Substitutions in a nanobody against a PadR family regulator

The target is a PadR family transcriptional regulator from Capsulimonas, possibly a single domain of it: MRRELPSGDLPALVLAVLSKGPSYGYAIAREVEALSDQALHMREGSLYPALRVLEQDGLIIGQWAPQTKGADRKVYTLTEAGRKEMVRRTQELRDYATVIHTVLGRIGDAQTA

The starting nanobody, numbered sequentially along the chain: EVQLVESGGGLVQTGDSLRLSCAASGSTFGIYMMAWFRQAPGKQRELVARVLSSGRTNYADFAKVRFTISRDTAKQTVYLQMSSLRPEDTAVYYCAVELDYKGYWGQGTQVTVSS

Backbone model:
């Protein structure tokens, strides 16, 4: 079952994808969906506002592609400040996931018999 | 729908200063970014400088010392102050804005810097 990515977790995943190289909005969303085996869904209505906030905070830089025929694309790259923030936020998410996994495992162990 | 009109280009000599202007008109409420790009003959169009609605600016390395971008929100106009111009600054300079997550471009203004 696909889940919409919570808005609080989305920026950390965006930064993590961009730590692997420059990318654009659609490609970022597809990468998260692929890495999660389609368990997560990143909506455009959540993604693009998050990209804008990250850009305004100086964590990423978006640059419009050179003029060509067809639709323009905005390519994002991670800044030095963005890389530091990526490390911090992804560690917080990993720590939280570990705590939740531990709690649910202990409840499950106590109930199996 | 936004229309962009660049002005201020022309022929100048090495060492001169020049100020480019770009006025946005039409449906201009909520313009997020205003920027200058340039394209020299046979080269790809490249960012010179940009300014976000937050006031945050970014410059290409070649522009950091010699060029200044500024924005007049009341006039919906972006400026590029260029100083200490060099022949390699010769290019068509394009204004760009981002509105509603879409990019819009002006037609460009020629800057030619002679030796």
């Amino acid at each position: 079952m696909r889940r919409e990515l919570p808005s609080g977790d989305l920026p950390a995943l965006v930064l993590a994808v961009l730590s692997k190289g420059p990318s654009y909005g659609y490609a970022i969303a597809r990468e998260v969906e692929a890495l999660s085996d389609q368990a997560l869904h990143m909506r455009e209505g959540s993604l693009y506002p998050a990209l804008r906030v990250l850009e305004q905070d100086g964590l990423i830089i978006g640059q419009w592609a050179p003029q060509t025929k067809g639709a323009d694309r905005k390519v994002y790259t991670l800044t030095e400040a963005g890389r530091k923030e990526m490390v911090r936020r992804t560690q917080e998410l990993r720590d939280y996931a570990t705590v939740i996994h531990t709690v649910l495992g202990r409840i499950g162990d106590a109930q199996t018999a | 729908e936004v229309q962009l009109v660049e002005s201020g280009g022309g022929l100048v000599q090495t060492g001169d200063s020049l100020r480019l202007s770009c006025a946005a008109s039409g449906s201009t409420f909520g313009i997020y970014m205003m920027a200058w790009f340039r394209q020299a003959p046979g080269k790809q169009r490249e960012l010179v400088a940009r300014v976000l609605s937050s006031g945050r600016t970014n410059y290409a390395d070649f522009a950091k010392v010699r060029f200044t971008i500024s924005r007049d929100t009341a006039k919906q106009t972006v400026y590029l102050q260029m100083s200490s111009l060099r022949p390699e600054d010769t290019a068509v300079y394009y204004c760009a804005v981002e509105l509603d997550y879409k990019g819009y471009w002006g037609q460009g203004t020629q800057v030619t810097v002679s030796s």

All structures and effects on binding described here come from computer prediction, not from laboratory measurement.

Trial 1. What does Y32->V do in the binder's CDR1?

Prediction: It is disfavored by the calculation. Y32 lies against the target's helical residues R52, E55 and Q56 and hydrogen-bonds to E55. With valine, which probably lacks the reach and has no hydroxyl, the binder cannot be placed reliably. The starting sequence remains the working design.

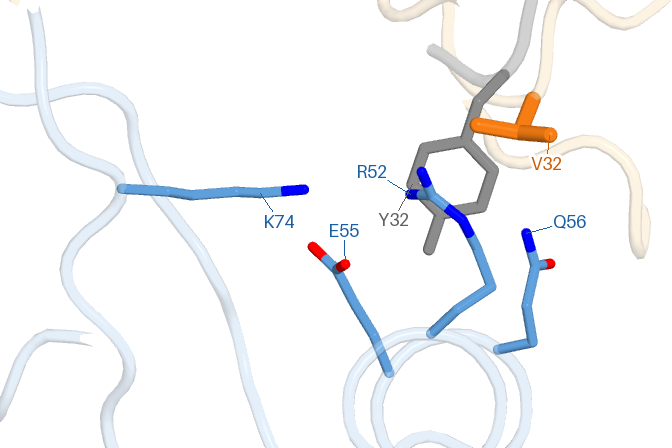
Y32->V near target R52, E55 and Q56, with the old side chain gray, the new one orange and target residues blue. Here and below, any dashes link polar atoms that lie close in one sampled model; the text goes by what most predictions agree on, which may be fewer bonds.

Trial 2. How does S53->T in CDR2 fare?

Prediction: It is predicted to be tolerated, with no real change. Serine and threonine both only graze target Q56, so the added methyl seems to matter little. S53 stays.

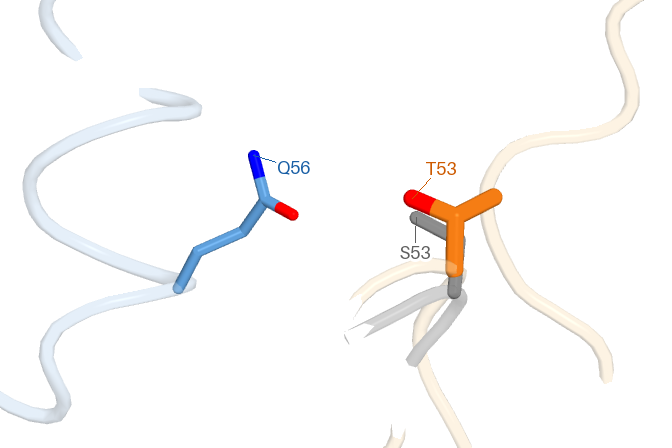
S53->T beside target Q56.

Trial 3. What follows from pairing Y101->D with G103->W in CDR3?

Prediction: The pair comes out far behind in the prediction, with no dependable binding geometry. Y101 rests on target Y48 and R52, while G103 just brushes W64. Losing the tyrosine ring or crowding in a tryptophan could each be responsible. Both are dropped.

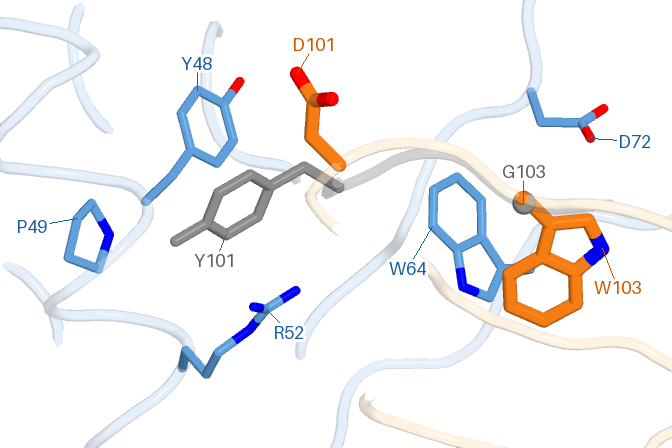
Y101->D and G103->W laid onto the earlier design's pose, near target Y48, R52 and W64.

Trial 4. What is the effect of S54->Y in CDR2?

Prediction: The variant is predicted to bind more weakly. The small serine sits against target Q56, whereas the tyrosine version finds no convincing placement, perhaps because the ring is too bulky here. S54 remains.

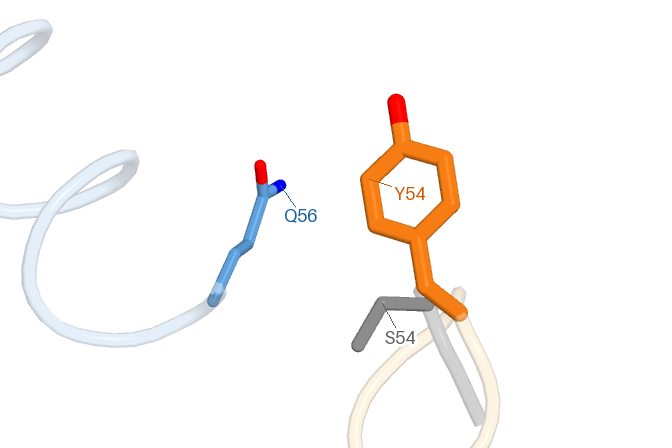
S54->Y next to target Q56.

Trial 5. What happens when Y32->R in CDR1 accompanies E98->D in CDR3?

Prediction: Together they are predicted to be severely damaging, and the docking becomes uncertain. E98 forms salt bridges with target R52 and K74 and hydrogen-bonds to W64. The shorter aspartate may not span these partners, and arginine at 32 would bring positive charge near target R52. The effects cannot be separated, and neither substitution is kept.

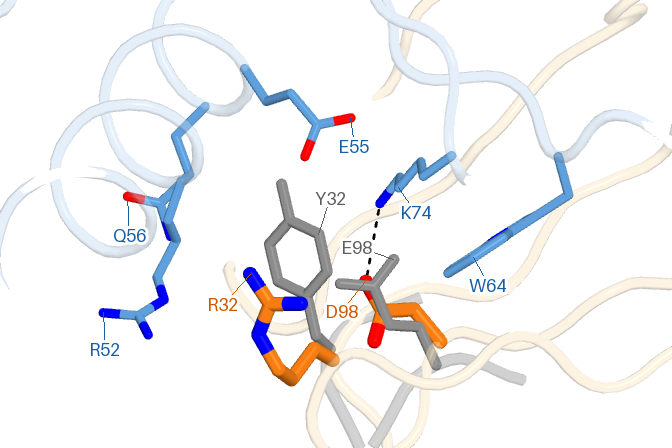
Y32->R and E98->D among target R52, E55, W64 and K74.

Trial 6. How does the binder respond to L52->N in CDR2?

Prediction: This is computed to be highly unfavorable, leaving no trustworthy complex. The leucine nestles against target E55 and Q56. Although both are polar, their side chains have hydrocarbon stretches that leucine probably covers better than asparagine can. L52 is retained.

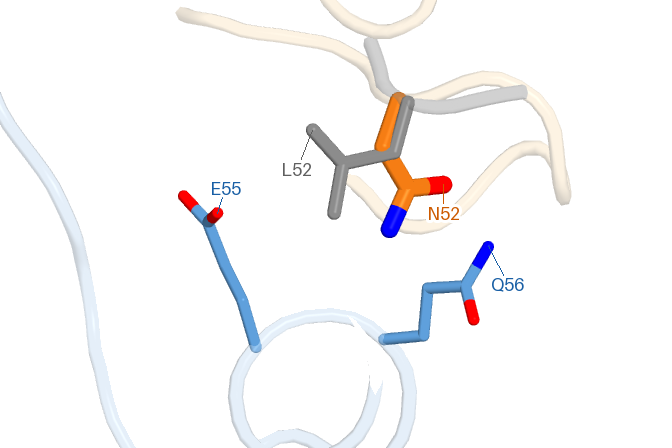
L52->N against target E55 and Q56.

Trial 7. What comes of combining E98->Q and G103->K in CDR3?

Prediction: The calculation strongly disfavors the combination and cannot settle on a binding mode. Glutamine removes the charge that pairs with target R52 and K74, while lysine adds a positive charge near the same basic patch. Either could explain the loss, and both are discarded.

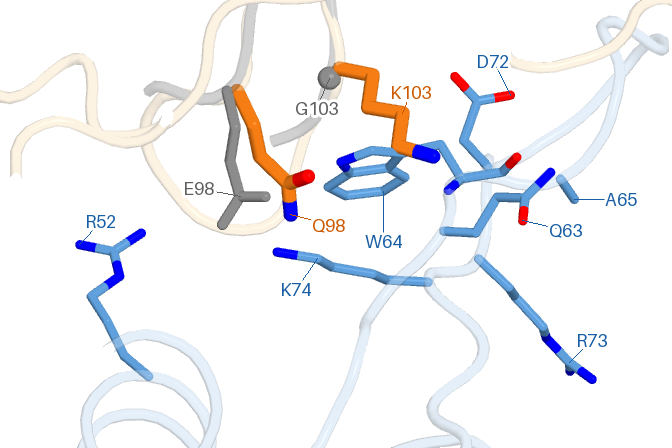
E98->Q and G103->K laid onto the earlier design's pose, near target R52, W64, D72 and K74.

Trial 8. What do R50->Y and S54->N do together in CDR2?

Prediction: They come out ahead in the prediction. R50 has a salt bridge to target E55 and a hydrogen bond to the G62 backbone, but sits near the like-charged K74. Y50 gives these up and lies on I61, in a target strand. N54 keeps the contact with Q56 and adds a hydrogen bond to its backbone, while the binder's M33 loses its packing against W64. Relieved repulsion and the new bond may both help, but neither substitution is tested alone. Both enter the working design.

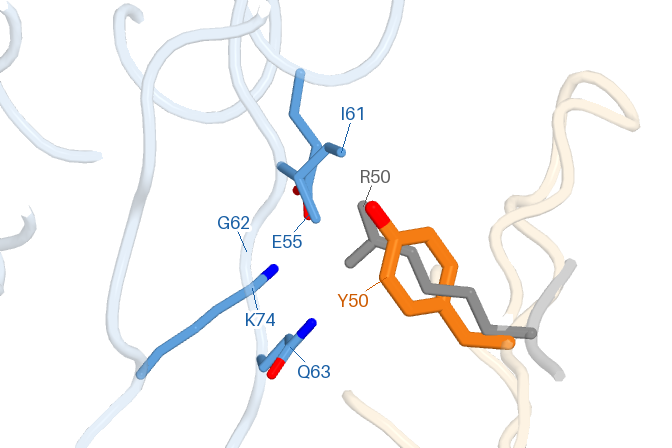
R50->Y near target E55, I61, G62 and K74.

Trial 9. What does Y32->E do in CDR1?

Prediction: It is predicted to bind much more weakly, and its position on the target is unresolved. Glutamate might pair with target R52, but it also approaches the acidic E55 and lacks a ring. Taken with the valine result, this suggests the site needs tyrosine's broad, uncharged surface. Y32 stays.

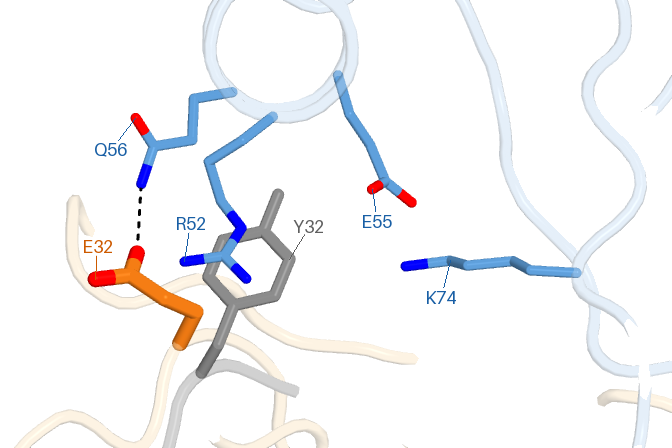
Y32->E near target R52, E55 and Q56.

Trial 10. How do L52->K and N58->L in CDR2 fare as a pair?

Prediction: They are computed to be very unfavorable, giving no credible arrangement. Lysine replaces the leucine covering target E55 and Q56, and leucine replaces an asparagine resting on I61. Trial 6 makes position 52 a plausible culprit, although position 58 may contribute. Neither is adopted.

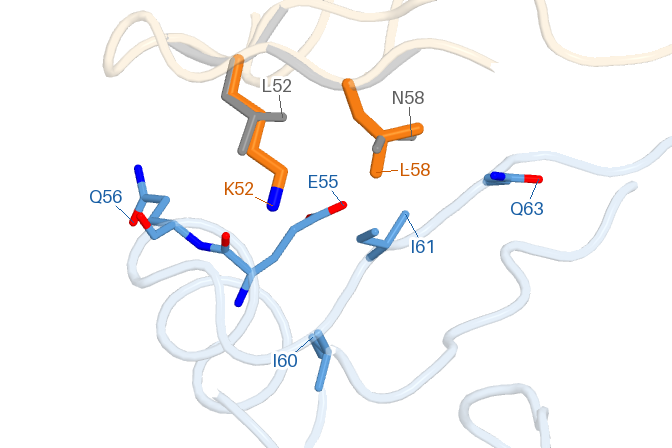
L52->K and N58->L laid onto the earlier design's pose, near target E55, Q56 and I61.

Trial 11. What is the result of Y101->N in CDR3?

Prediction: It comes out behind in the prediction. In the working design, the tyrosine spreads over target Y48, P49 and R52. Asparagine offers only a hydrogen bond to R52, which apparently does not repay the lost ring contacts. Y101 is kept.

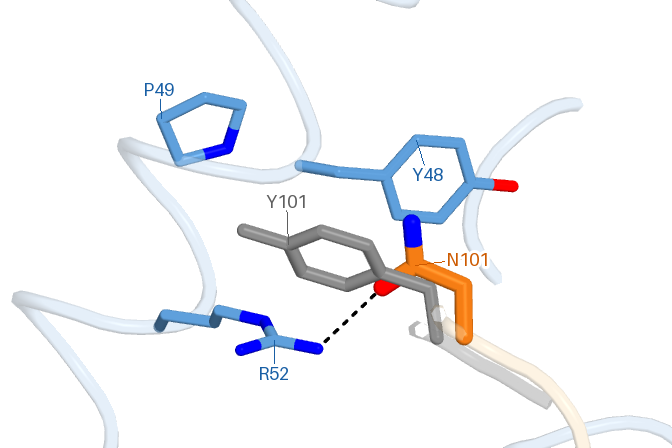
Y101->N beside target Y48, P49 and R52.

Trial 12. What does L52->F change in CDR2?

Prediction: It is predicted to be damaging. Phenylalanine still lies on target E55 and Q56, and the binder's Y32 gains a hydrogen bond to the target's R52 backbone. However, binder N54 loses its hold on Q56, and framework L47 parts from target Q63. The larger ring seems to displace its neighbors, so leucine stays.

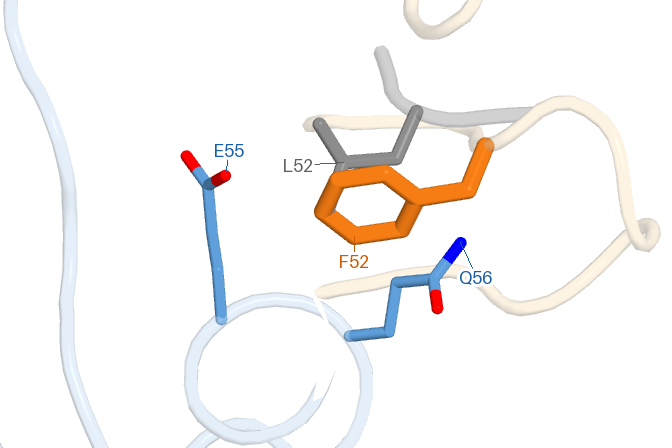
L52->F against target E55 and Q56.

Trial 13. How does N54->D in CDR2 turn out?

Prediction: It is heavily disfavored by the calculation, with no reliable fit to the target. N54 hydrogen-bonds to the backbone of target Q56, near the end of a helix. Aspartate is similar in size but cannot donate that bond through its side chain, and nearby target E55 and D57 may repel it. N54 remains.

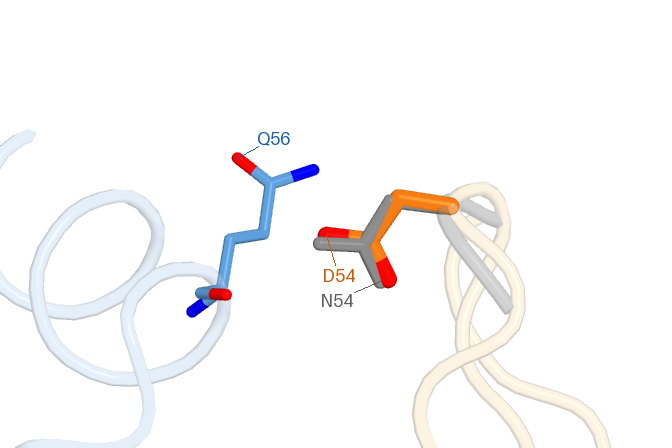
N54->D laid onto the earlier design's pose, beside target Q56.

Trial 14. What about N58->D, also in CDR2?

Prediction: The variant is predicted to bind more weakly. Both residues rest on target I61, so the contacts do not explain the difference, though a charge beside this nonpolar side chain may be costly. N58 is retained.

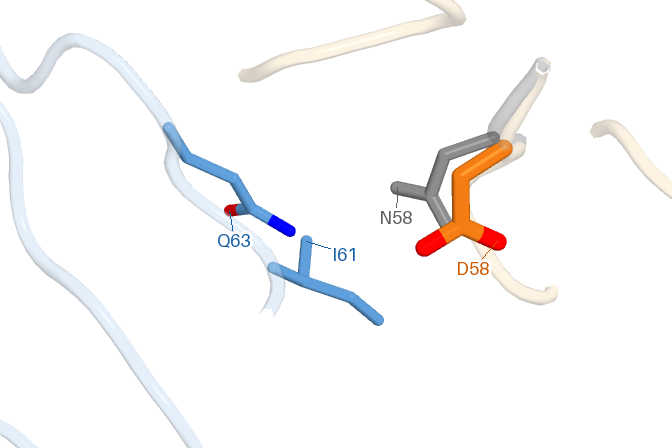
N58->D near target I61 and Q63.

Trial 15. What is the effect of M33->E in CDR1?

Prediction: It is predicted to be advantageous. The methionine only skims target E55, G62, W64 and K74. Glutamate forms a salt bridge with K74, which appears to outweigh its closeness to the like-charged E55. Elsewhere, binder Y32 gains a hydrogen bond to the target's R52 backbone, binder R56 settles against Q56, and framework W105 meets P66. E33 joins the working design.

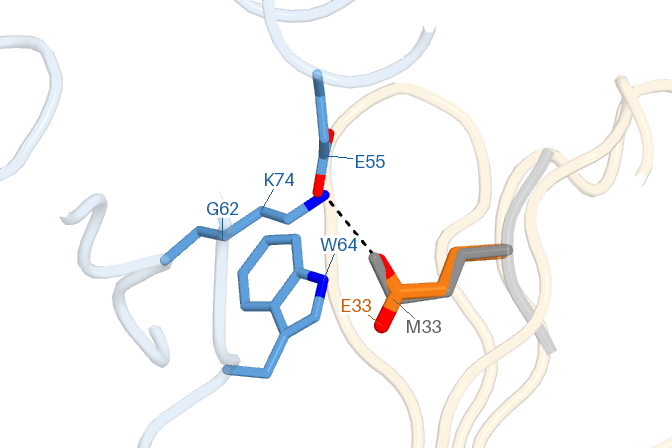
M33->E among target E55, G62, W64 and K74.

Trial 16. What does G103->L do in CDR3?

Prediction: It is favored by the calculation. Glycine makes only glancing contact with target W64 and D72, whereas leucine presses against the W64 ring, probably burying nonpolar surface. The setbacks with tryptophan and lysine here involved other substitutions too, so they do not show that glycine is needed. L103 is carried forward.

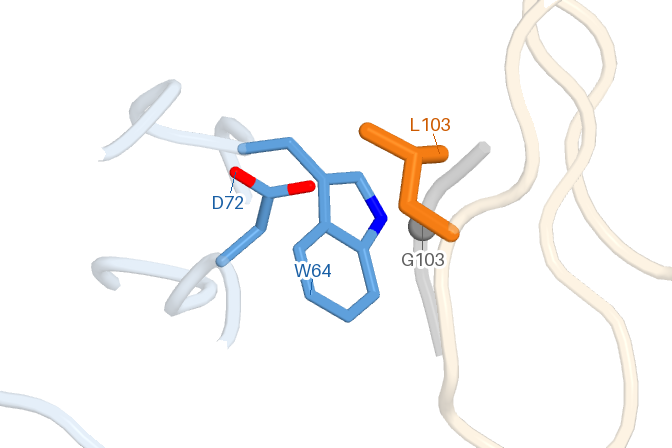
G103->L near target W64 and D72.

The best design overall carries M33->E, R50->Y, S54->N and G103->L. It is predicted to bind much more tightly than the starting nanobody, although confidence in its modelled interface is only moderate.

Its sequence is: EVQLVESGGGLVQTGDSLRLSCAASGSTFGIYEMAWFRQAPGKQRELVAYVLSNGRTNYADFAKVRFTISRDTAKQTVYLQMSSLRPEDTAVYYCAVELDYKLYWGQGTQVTVSS

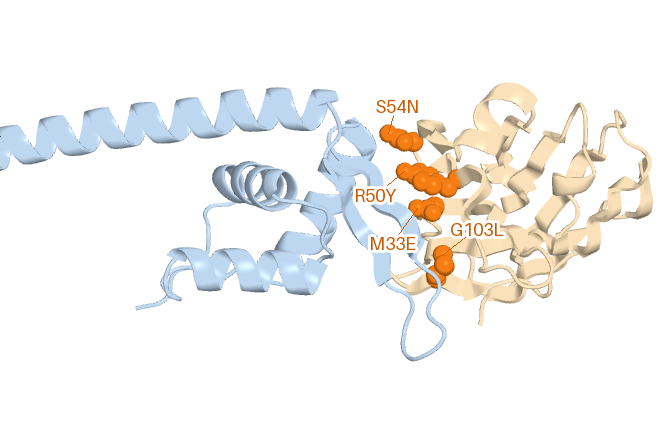
The whole final complex, with the target pale blue, the binder pale orange and side chains that differ from the start as orange spheres.

Along the target's helical surface, the predictions favor tyrosines at binder positions 32 and 101, covering R52, E55, Q56 and Y48. They also favor a medium-sized nonpolar leucine at 52 and a neutral hydrogen-bond donor such as asparagine at 54, facing the Q56 backbone.

Around the target's strands, they favor glutamates at binder positions 33 and 98, both pairing with K74 and the latter also with R52, and leucine at 103 against W64. Binder Y50, introduced only together with N54, ends up hydrogen-bonded to the target's G62 backbone. Framework F37, R45 and W105 lie against target P66, and L47 against Q63, though no trial varies them.

The predictions argue against replacing the rings at 32 and 101 with smaller or charged side chains, making 52 polar or bulkier, putting a large ring at 54, and placing aspartate at 54 or 58. Altering E98 also looks risky, though it is changed only in pairs. Negative charge is favored where it can reach the target's basic residues, and shape and nonpolar contact appear to matter more elsewhere.